# Design review: a nanobody against sigma-24

The starting design was a 115-residue nanobody (VHH) that modeling could not seat on the target with any confidence. The target was RNA polymerase subunit sigma-24 from Spirochaetota, and the sequence shown may be one domain of it. All structures and outcomes here were computed, and none was measured.

Target sequence: MNVGKNEYFTQVFDAHYTLLMRVVYRITGREDVAEEIVQEAFIKYYERVDILPRDEGVKYWLLRVVRNLALNYEKRRGRERKAVEKFFHETRTVSTHEGESSLLKQVAVEEVQAALLEVPYNLRIVLILKEYAGFNYQEIAQMLGITEGNVKVRVHRARTQLGQHLNKGEV

Starting design: QVQLQESGGGLVQAGGSLRLSCAVSGITVSRKFMYWYRQAPGKQRELVAIIIGNDLTVYADSAKGRFTISRDNTKNTVYLQMDNLKPEDTAVYYCNAIRLGTKYWGQGTQVTVSS

In silico complex, binder last:
Amino acid sequence: MNVGKNEYFTQVFDAHYTLLMRVVYRITGREDVAEEIVQEAFIKYYERVDILPRDEGVKYWLLRVVRNLALNYEKRRGRERKAVEKFFHETRTVSTHEGESSLLKQVAVEEVQAALLEVPYNLRIVLILKEYAGFNYQEIAQMLGITEGNVKVRVHRARTQLGQHLNKGEV
Amino acid sequence: QVQLQESGGGLVQAGGSLRLSCAVSGITVSRKFMYWYRQAPGKQRELVAIIIGNDLTVYADSAKGRFTISRDNTKNTVYLQMDNLKPEDTAVYYCNAIRLGTKYWGQGTQVTVSS
Repeated sequence: MNVGKNEYFTQVFDAHYTLLMRVVYRITGREDVAEEIVQEAFIKYYERVDILPRDEGVKYWLLRVVRNLALNYEKRRGRERKAVEKFFHETRTVSTHEGESSLLKQVAVEEVQAALLEVPYNLRIVLILKEYAGFNYQEIAQMLGITEGNVKVRVHRARTQLGQHLNKGEV
Repeated sequence: QVQLQESGGGLVQAGGSLRLSCAVSGITVSRKFMYWYRQAPGKQRELVAIIIGNDLTVYADSAKGRFTISRDNTKNTVYLQMDNLKPEDTAVYYCNAIRLGTKYWGQGTQVTVSS
């Protein structure tokens, strides 16, 4: 049964929104940024819904779009961090990372997310797709346009670097 | 805590209009994906309208041209204006939002359209 453009869009949205939000939130560490990126990805999809195939490839198309948008955010965040550091000479934080709560469990979760943000983007994204989104190596390779072997190497390196940042325990 | 409360339902004659409201707390409605669903007796819940980002709206074919989704950021409220109502629009209408992969639903408001 061929459904209309708008009904099909809502089916795609319902099927993939949650996954995209989880992935992008882990990449960026910020809910507001993740929502903006995922919204933009679905807006771009809606503009093309009549010309893109109605198949499982839509998941990979959406993931590539959010990956590219998240990369642009990462580049902008790097420039903003340098500018802030230059003007204010930030050397430490008095509170725990993103810690608005006194709960020790919430602090530990925030430390993992903070450590994840220290992993370079090209490693961070493969780790997130593998560990948090549940994709296999072949799916990640197809999505990112790299070899399956390269994905395996990047996941290994990402796990190693994440562990190194967690073990440092810096505030 | 995210909470949604629908209101504005009721009994209306065919051809009439109703405006549903969804009061939201725990998140701001500005720039969020906000939705209206409906469920008629014995049927599965179906999407009626989405509002995305600033102004992109998407409607199910059954609602297109008759229903309008909107939001008022100062009142943190989402609306569904329903015009030219038909008996087949009779259903419980639900407001919905998603935050970080978790779906939040309201309690629903009954709309009954008599001929």

Numbering is sequential along each chain, without an antibody numbering scheme.

## 1. I to Y at position 52

Modeling suggested that, upon mutating I to Y at position 52 in CDR2, the binder lost affinity for the target. Neither version had a reliable placement, so contacts could not explain the loss. The starting design was kept.

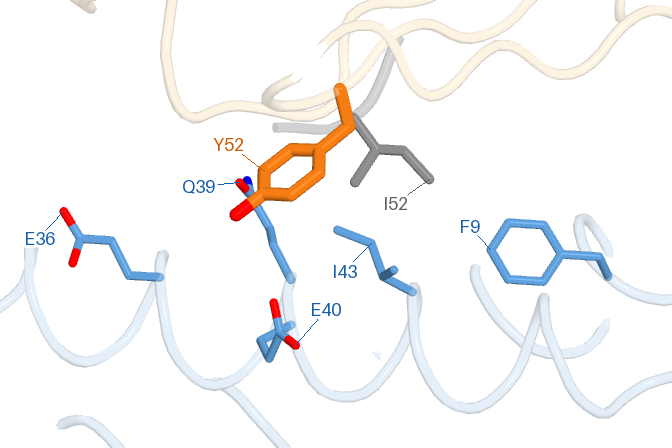
I to Y at position 52, with the old side chain in gray, the new one in orange and target residues, including F9, Q39 and I43, in blue. The close-ups each come from a single predicted structure, whose polar contacts are dashed; the discussion ignores those that don't recur across predictions.

## 2. Y to F at position 59, L to A at position 100

Swapping Y to F at position 59 in CDR2 and L to A at position 100 in CDR3 left predicted binding about the same. Removing a hydroxyl and trimming a hydrophobic side chain left the docking unresolved, and neither mutation was kept.

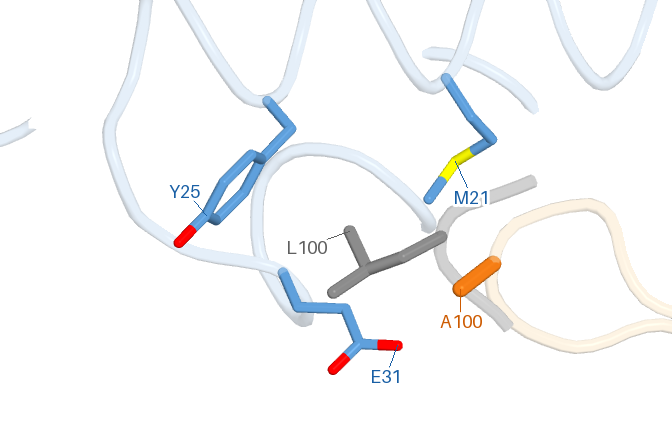
L to A at position 100, with target M21, Y25 and E31.

## 3. G to S at position 53

The variant with G to S at position 53 in CDR2 was predicted to bind about as favorably as the starting design. The binder could now be placed, but its serine only grazed target Q39, perhaps too lightly to matter. Glycine stayed.

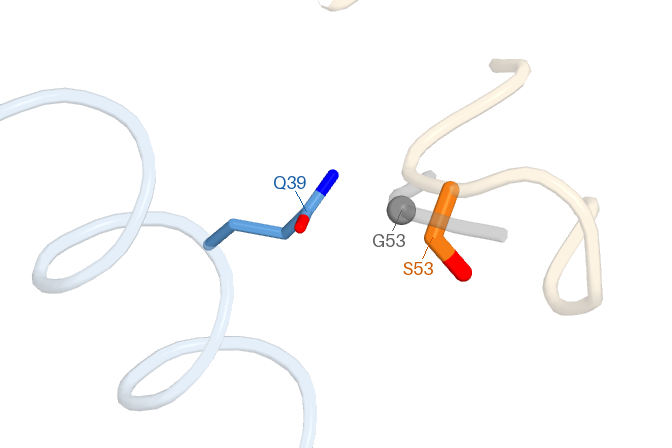
G to S at position 53, with target Q39.

## 4. I to M at position 52

I to M at position 52 was worth a look, because it improved predicted binding. The previously unsettled binder took up a defined position, with its M52 against target F9 and I43. Methionine is unbranched and flexible, which may have let it fit this hydrophobic surface better than isoleucine or tyrosine. This became the best design so far.

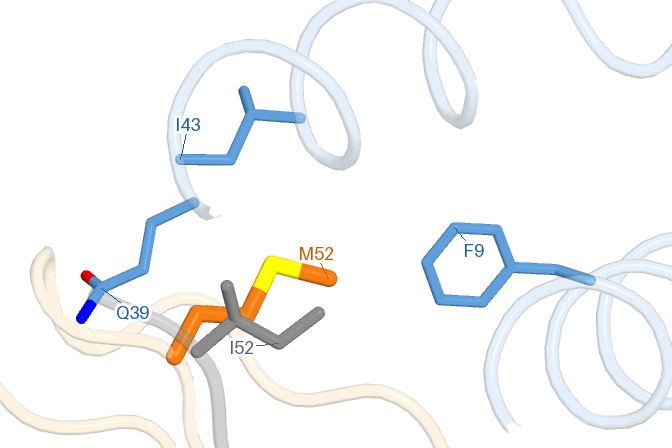
I to M at position 52, with target F9, Q39 and I43.

## 5. N to E at position 54, L to P at position 100

With N to E at position 54 in CDR2 and L to P at position 100, the modeled interaction was greatly weakened. Binder N54 had rested on target I43, and binder L100 on target Y25 and E31. Afterward, no dependable arrangement emerged. A charge beside a hydrophobic residue or a proline constraining CDR3 could have been responsible. Both were dropped.

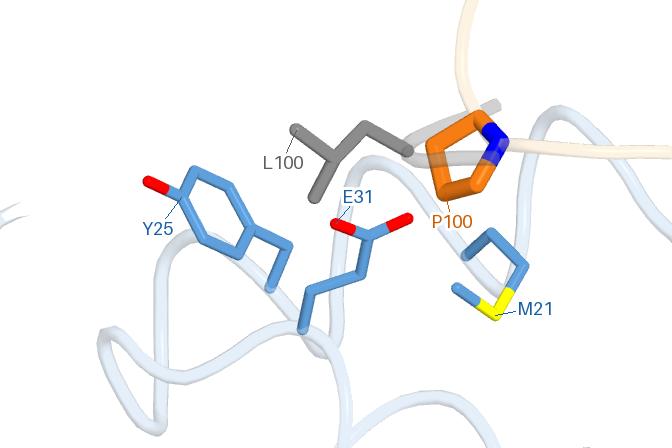
L to P at position 100, with target M21, Y25 and E31.

## 6. L to Y at position 100

The form with L to Y at position 100 was predicted to perform on a par with the best design so far. Like leucine, tyrosine lay against target Y25 and E31, and its backbone added a hydrogen bond to E31. The site seemed to have room for a ring without rewarding it, and leucine stayed.

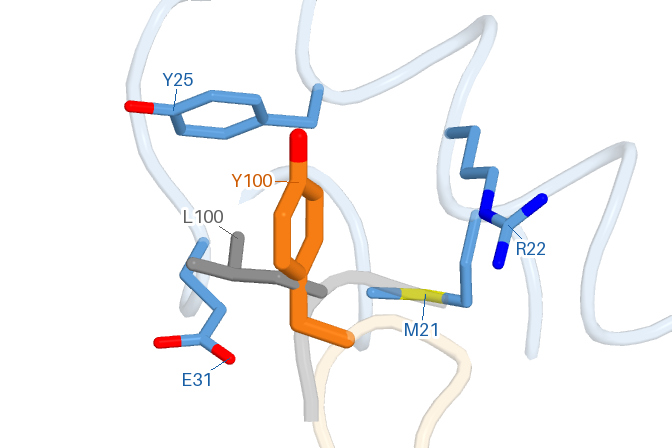
L to Y at position 100, with target M21, R22, Y25 and E31.

## 7. F to Y at position 33, L to I at position 56

Modeling suggested that, upon mutating F to Y at position 33 in CDR1 and L to I at position 56 in CDR2, the binder lost much of its affinity. Binder F33 had nestled against target F13, Q39 and F42, and binder L56 against target Y46. The variant could not be placed reliably. Burying a hydroxyl or moving a branch toward the backbone may have spoiled the fit, but the effects could not be separated. Neither was kept.

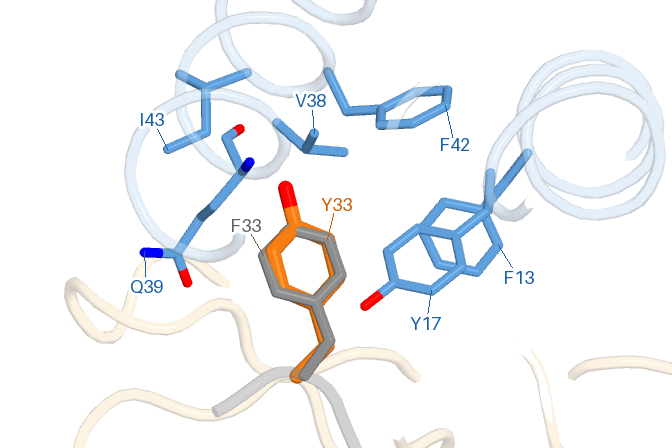
F to Y at position 33, with target residues including F13, Q39 and F42.

## 8. K to E at position 32

Swapping K to E at position 32 in CDR1 gave a much weaker predicted binder. The lysine had lain against target E35 and formed a salt bridge with it. With glutamate, the binder had no clear seat, probably because attraction had turned into repulsion. Lysine stayed.

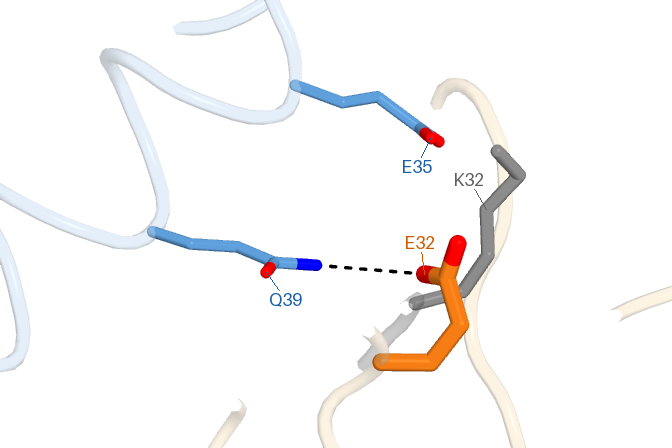
K to E at position 32, with target E35 and Q39.

## 9. F to M at position 33, Y to M at position 35

The variant with F to M at position 33 and Y to M at position 35, both in CDR1, was predicted to bind more favorably than the best design so far. Binder position 33 kept target F13 and Q39 while trading F42 for Y17 and V38. Binder position 35 stayed on target F13.

Elsewhere, binder Y37 met target D14, binder M52 reached target F13, and the backbone of binder D61 hydrogen-bonded to target E7. Replacing rigid rings with flexible chains may have let the surfaces settle together, though neither mutation could be credited alone. Both were carried forward.

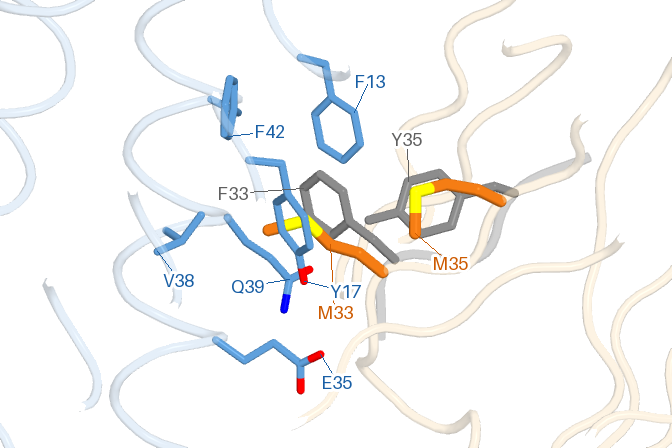
F to M at position 33 and Y to M at position 35, with target residues including F13, Y17, V38 and Q39.

## 10. Y to L at position 59

Y to L at position 59 was worth a look, because it hardly moved predicted binding. Tyrosine had only brushed target N6, E7 and T10, and leucine brushed just N6, while binder I50 picked up target F9. The position appeared peripheral, and tyrosine stayed.

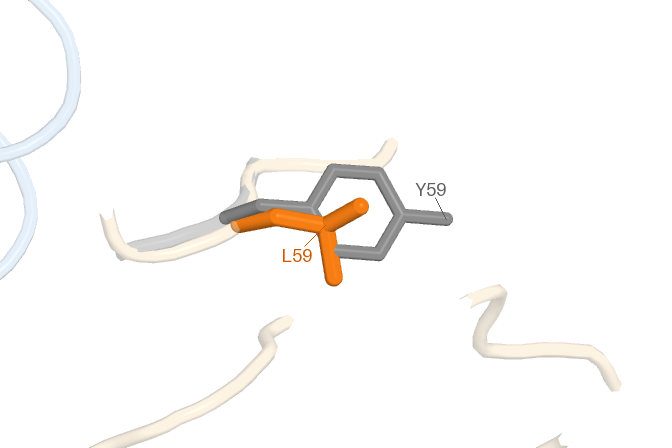
Y to L at position 59, with no target residue close enough to be drawn.

## 11. I to Y at position 50

With I to Y at position 50 in CDR2, the modeled interaction was sharply weakened. Tyrosine kept isoleucine's contact with target F13 and added F9. However, binder M33 lost target V38, binder Y37 lost target D14, and binder M52 lost target F13. The larger ring may have propped the surfaces apart. Isoleucine stayed.

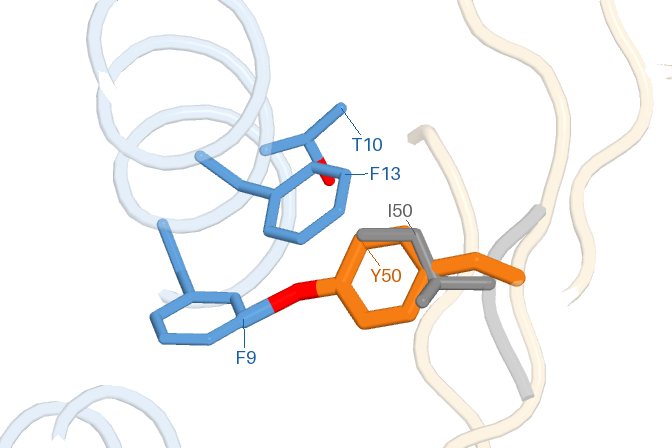
I to Y at position 50, with target F9, T10 and F13.

## 12. M to I at position 35

The form with M to I at position 35 was predicted to perform better than the best design so far. Methionine had touched target F13, whereas isoleucine met both F13 and Y17. Binder I50 gained target F9 and T10, and the backbone of binder L100 hydrogen-bonded to target E31, although binder M52 left target F9. A compact, branched side chain seemed to suit the space beside these aromatic rings, and the mutation was carried forward.

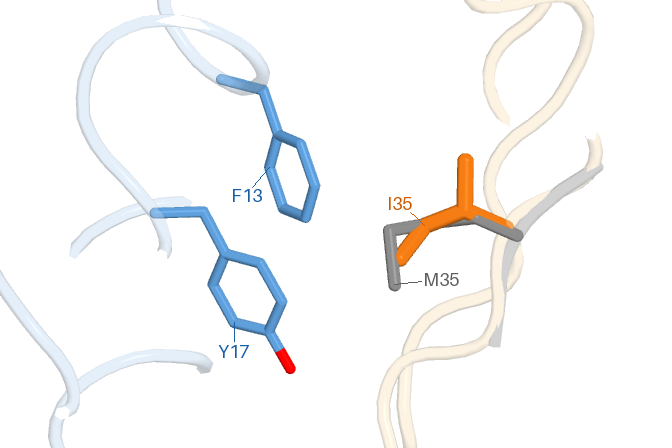
M to I at position 35, with target F13 and Y17.

## 13. M to Q at position 52, V to W at position 58

Modeling suggested that, upon mutating M to Q at position 52 and V to W at position 58, both in CDR2, the binder roughly retained its affinity. Glutamine lay against target Q39 as methionine had, while tryptophan kept valine's contacts with target F9 and Y46 but lost N6.

The binder also shifted. Its K32 formed a salt bridge with target E31, its Y37 met target T10, and its M33 traded packing with target V38 and Q39 for E35. The backbone of binder R31 lost its hydrogen bond to target Q39. Gains and losses apparently balanced, and neither mutation was kept.

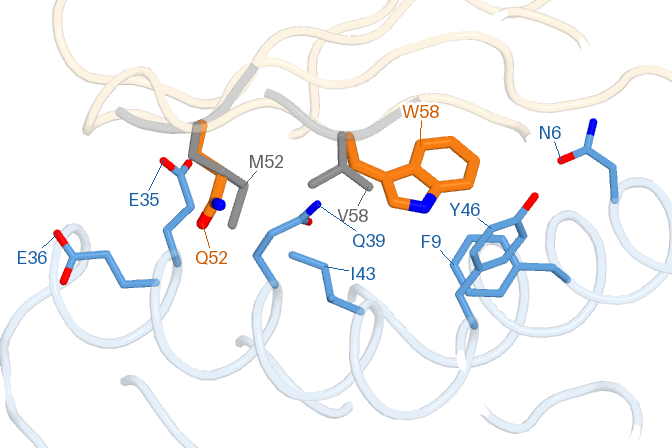
M to Q at position 52 and V to W at position 58, with the old binder laid onto the new pose and target residues including F9, Q39 and Y46.

## 14. I to V at position 50, M to Y at position 52

Swapping I to V at position 50 and M to Y at position 52 left a far weaker predicted binder. Binder I50 had covered target F9, T10 and F13, and binder M52 had leaned on target Q39. The variant found no convincing placement. Tyrosine's earlier showing at position 52 made it a suspect, but the shorter valine could also have contributed. Both were dropped.

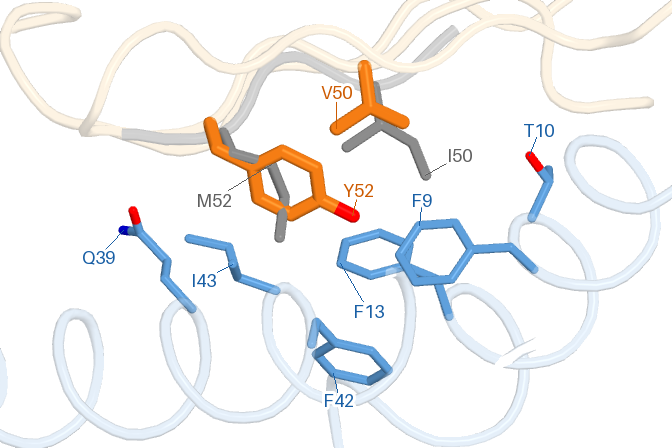
I to V at position 50 and M to Y at position 52, with target residues including F9, T10, F13 and Q39.

## 15. K to N at position 32

The variant with K to N at position 32 was predicted to bind less favorably than the best design so far. Both side chains touched target E35. Binder M52 gained target F9 and binder L56 gained target I43, but binder L47 lost target D14, binder I50 lost target T10, and binder L100 lost its backbone hydrogen bond to target E31.

No salt bridge was modeled for the lysine at this stage, yet its charge may still have helped near this acidic patch. That would fit the larger predicted loss with glutamate. Lysine stayed.

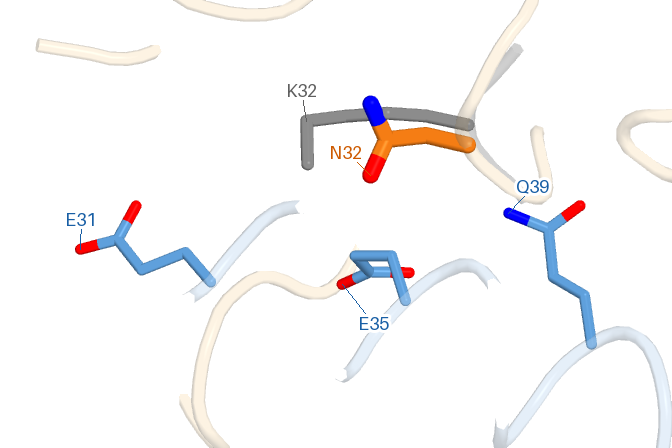
K to N at position 32, with target E31, E35 and Q39.

## 16. M to F at position 33, Y to L at position 59

M to F at position 33 with Y to L at position 59 was worth a look, because the pair impaired predicted binding. Phenylalanine kept target F13 and Q39 but lacked methionine's contacts with Y17 and V38 and its backbone hydrogen bond to E35. Binder L59 again only skimmed target N6. Binder M52 gained target F9, while binder I50 lost target F9 and T10, and binder L100 lost its hydrogen bond to target E31.

Since leucine at position 59 had made little difference alone in an earlier design, the ring at position 33 was the likelier cause. Neither mutation was kept.

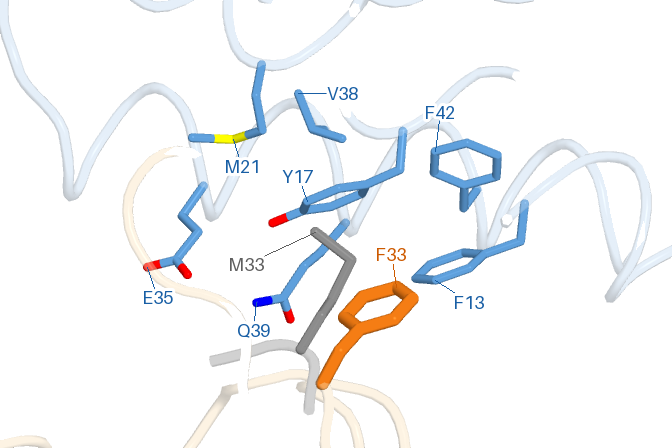
M to F at position 33, with target residues including F13, Y17, E35, V38 and Q39.

## 17. M to F at position 52

With M to F at position 52, the modeled interaction was weakened. The ring reached beyond target Q39 to F9, F42 and I43, binder L56 gained target I43, and the backbone of binder Y59 hydrogen-bonded to target N6. Meanwhile, binder M33, L47 and I50 lost target V38, D14 and T10, respectively. The richer local packing seemed to come at the expense of the wider fit, and methionine stayed.

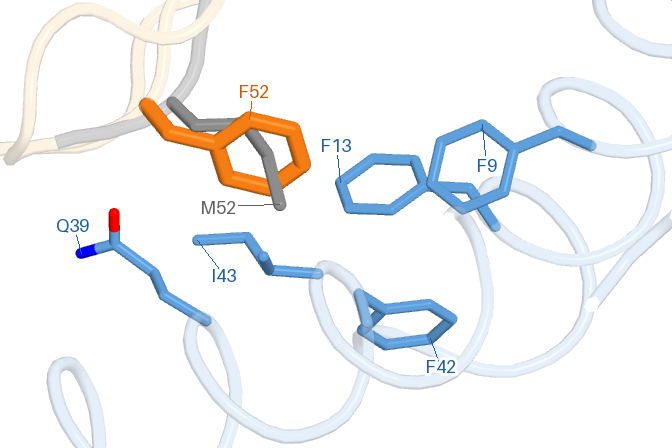
M to F at position 52, with target F9, F13, Q39, F42 and I43.

## 18. M to Y at position 52

The form with M to Y at position 52 was predicted to perform far worse than the best design so far. Methionine had rested against target Q39, but with tyrosine the binder could not be reliably docked. Tyrosine alone thus sufficed for a loss like that in trial 14, perhaps by adding a hard-to-bury hydroxyl to an already awkward ring. It was not kept.

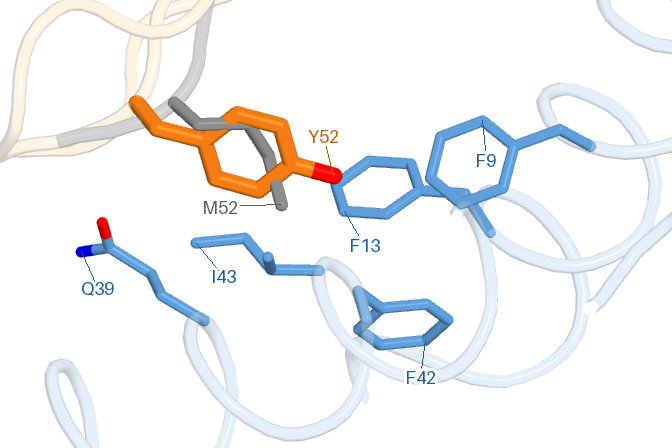
M to Y at position 52, with target F9, F13, Q39, F42 and I43.

## The resulting design

The best design overall came from trial 12 and carried F to M at position 33, Y to I at position 35 and I to M at position 52. It was predicted to bind far better than the start, with moderate confidence in the modeled interface.

Final design: QVQLQESGGGLVQAGGSLRLSCAVSGITVSRKMMIWYRQAPGKQRELVAIIMGNDLTVYADSAKGRFTISRDNTKNTVYLQMDNLKPEDTAVYYCNAIRLGTKYWGQGTQVTVSS

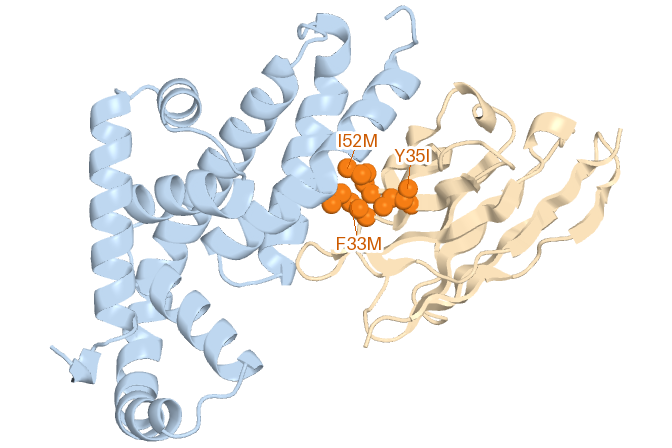
The whole final complex, with the target in pale blue, the binder in pale orange and the side chains that differ from the start as orange spheres.

## What this target wants from a binder

The predictions favored moderately sized, nonaromatic hydrophobic side chains against the helical surface around target F9, F13, Y17 and V38. On the binder, that meant flexible methionine at position 33 and compact isoleucine at positions 35 and 50. Position 52, beside target Q39, favored an unbranched chain: methionine, or possibly glutamine, which was tried only alongside another mutation. Position 32 favored positively charged lysine near target E35.

Other modeled contacts supported this core, though most were never tested individually. Binder L56 and V58 covered target Y46, binder I98 met target Y17, T18 and M21, and binder L100 lay against target Y25 and E31. Binder R99 and K103 formed salt bridges with target E31 and D14, respectively. Framework Y37 and L47 also met target D14, while the backbones of binder R31 and G53 hydrogen-bonded to target Q39. Binder position 59 tolerated leucine, and position 100 tolerated tyrosine.

The predictions argued against aromatic rings at binder positions 50, 52 and probably 33, and against removing or reversing the charge at position 32. They favored preserving the fit of the whole interface over adding contacts at any one side chain.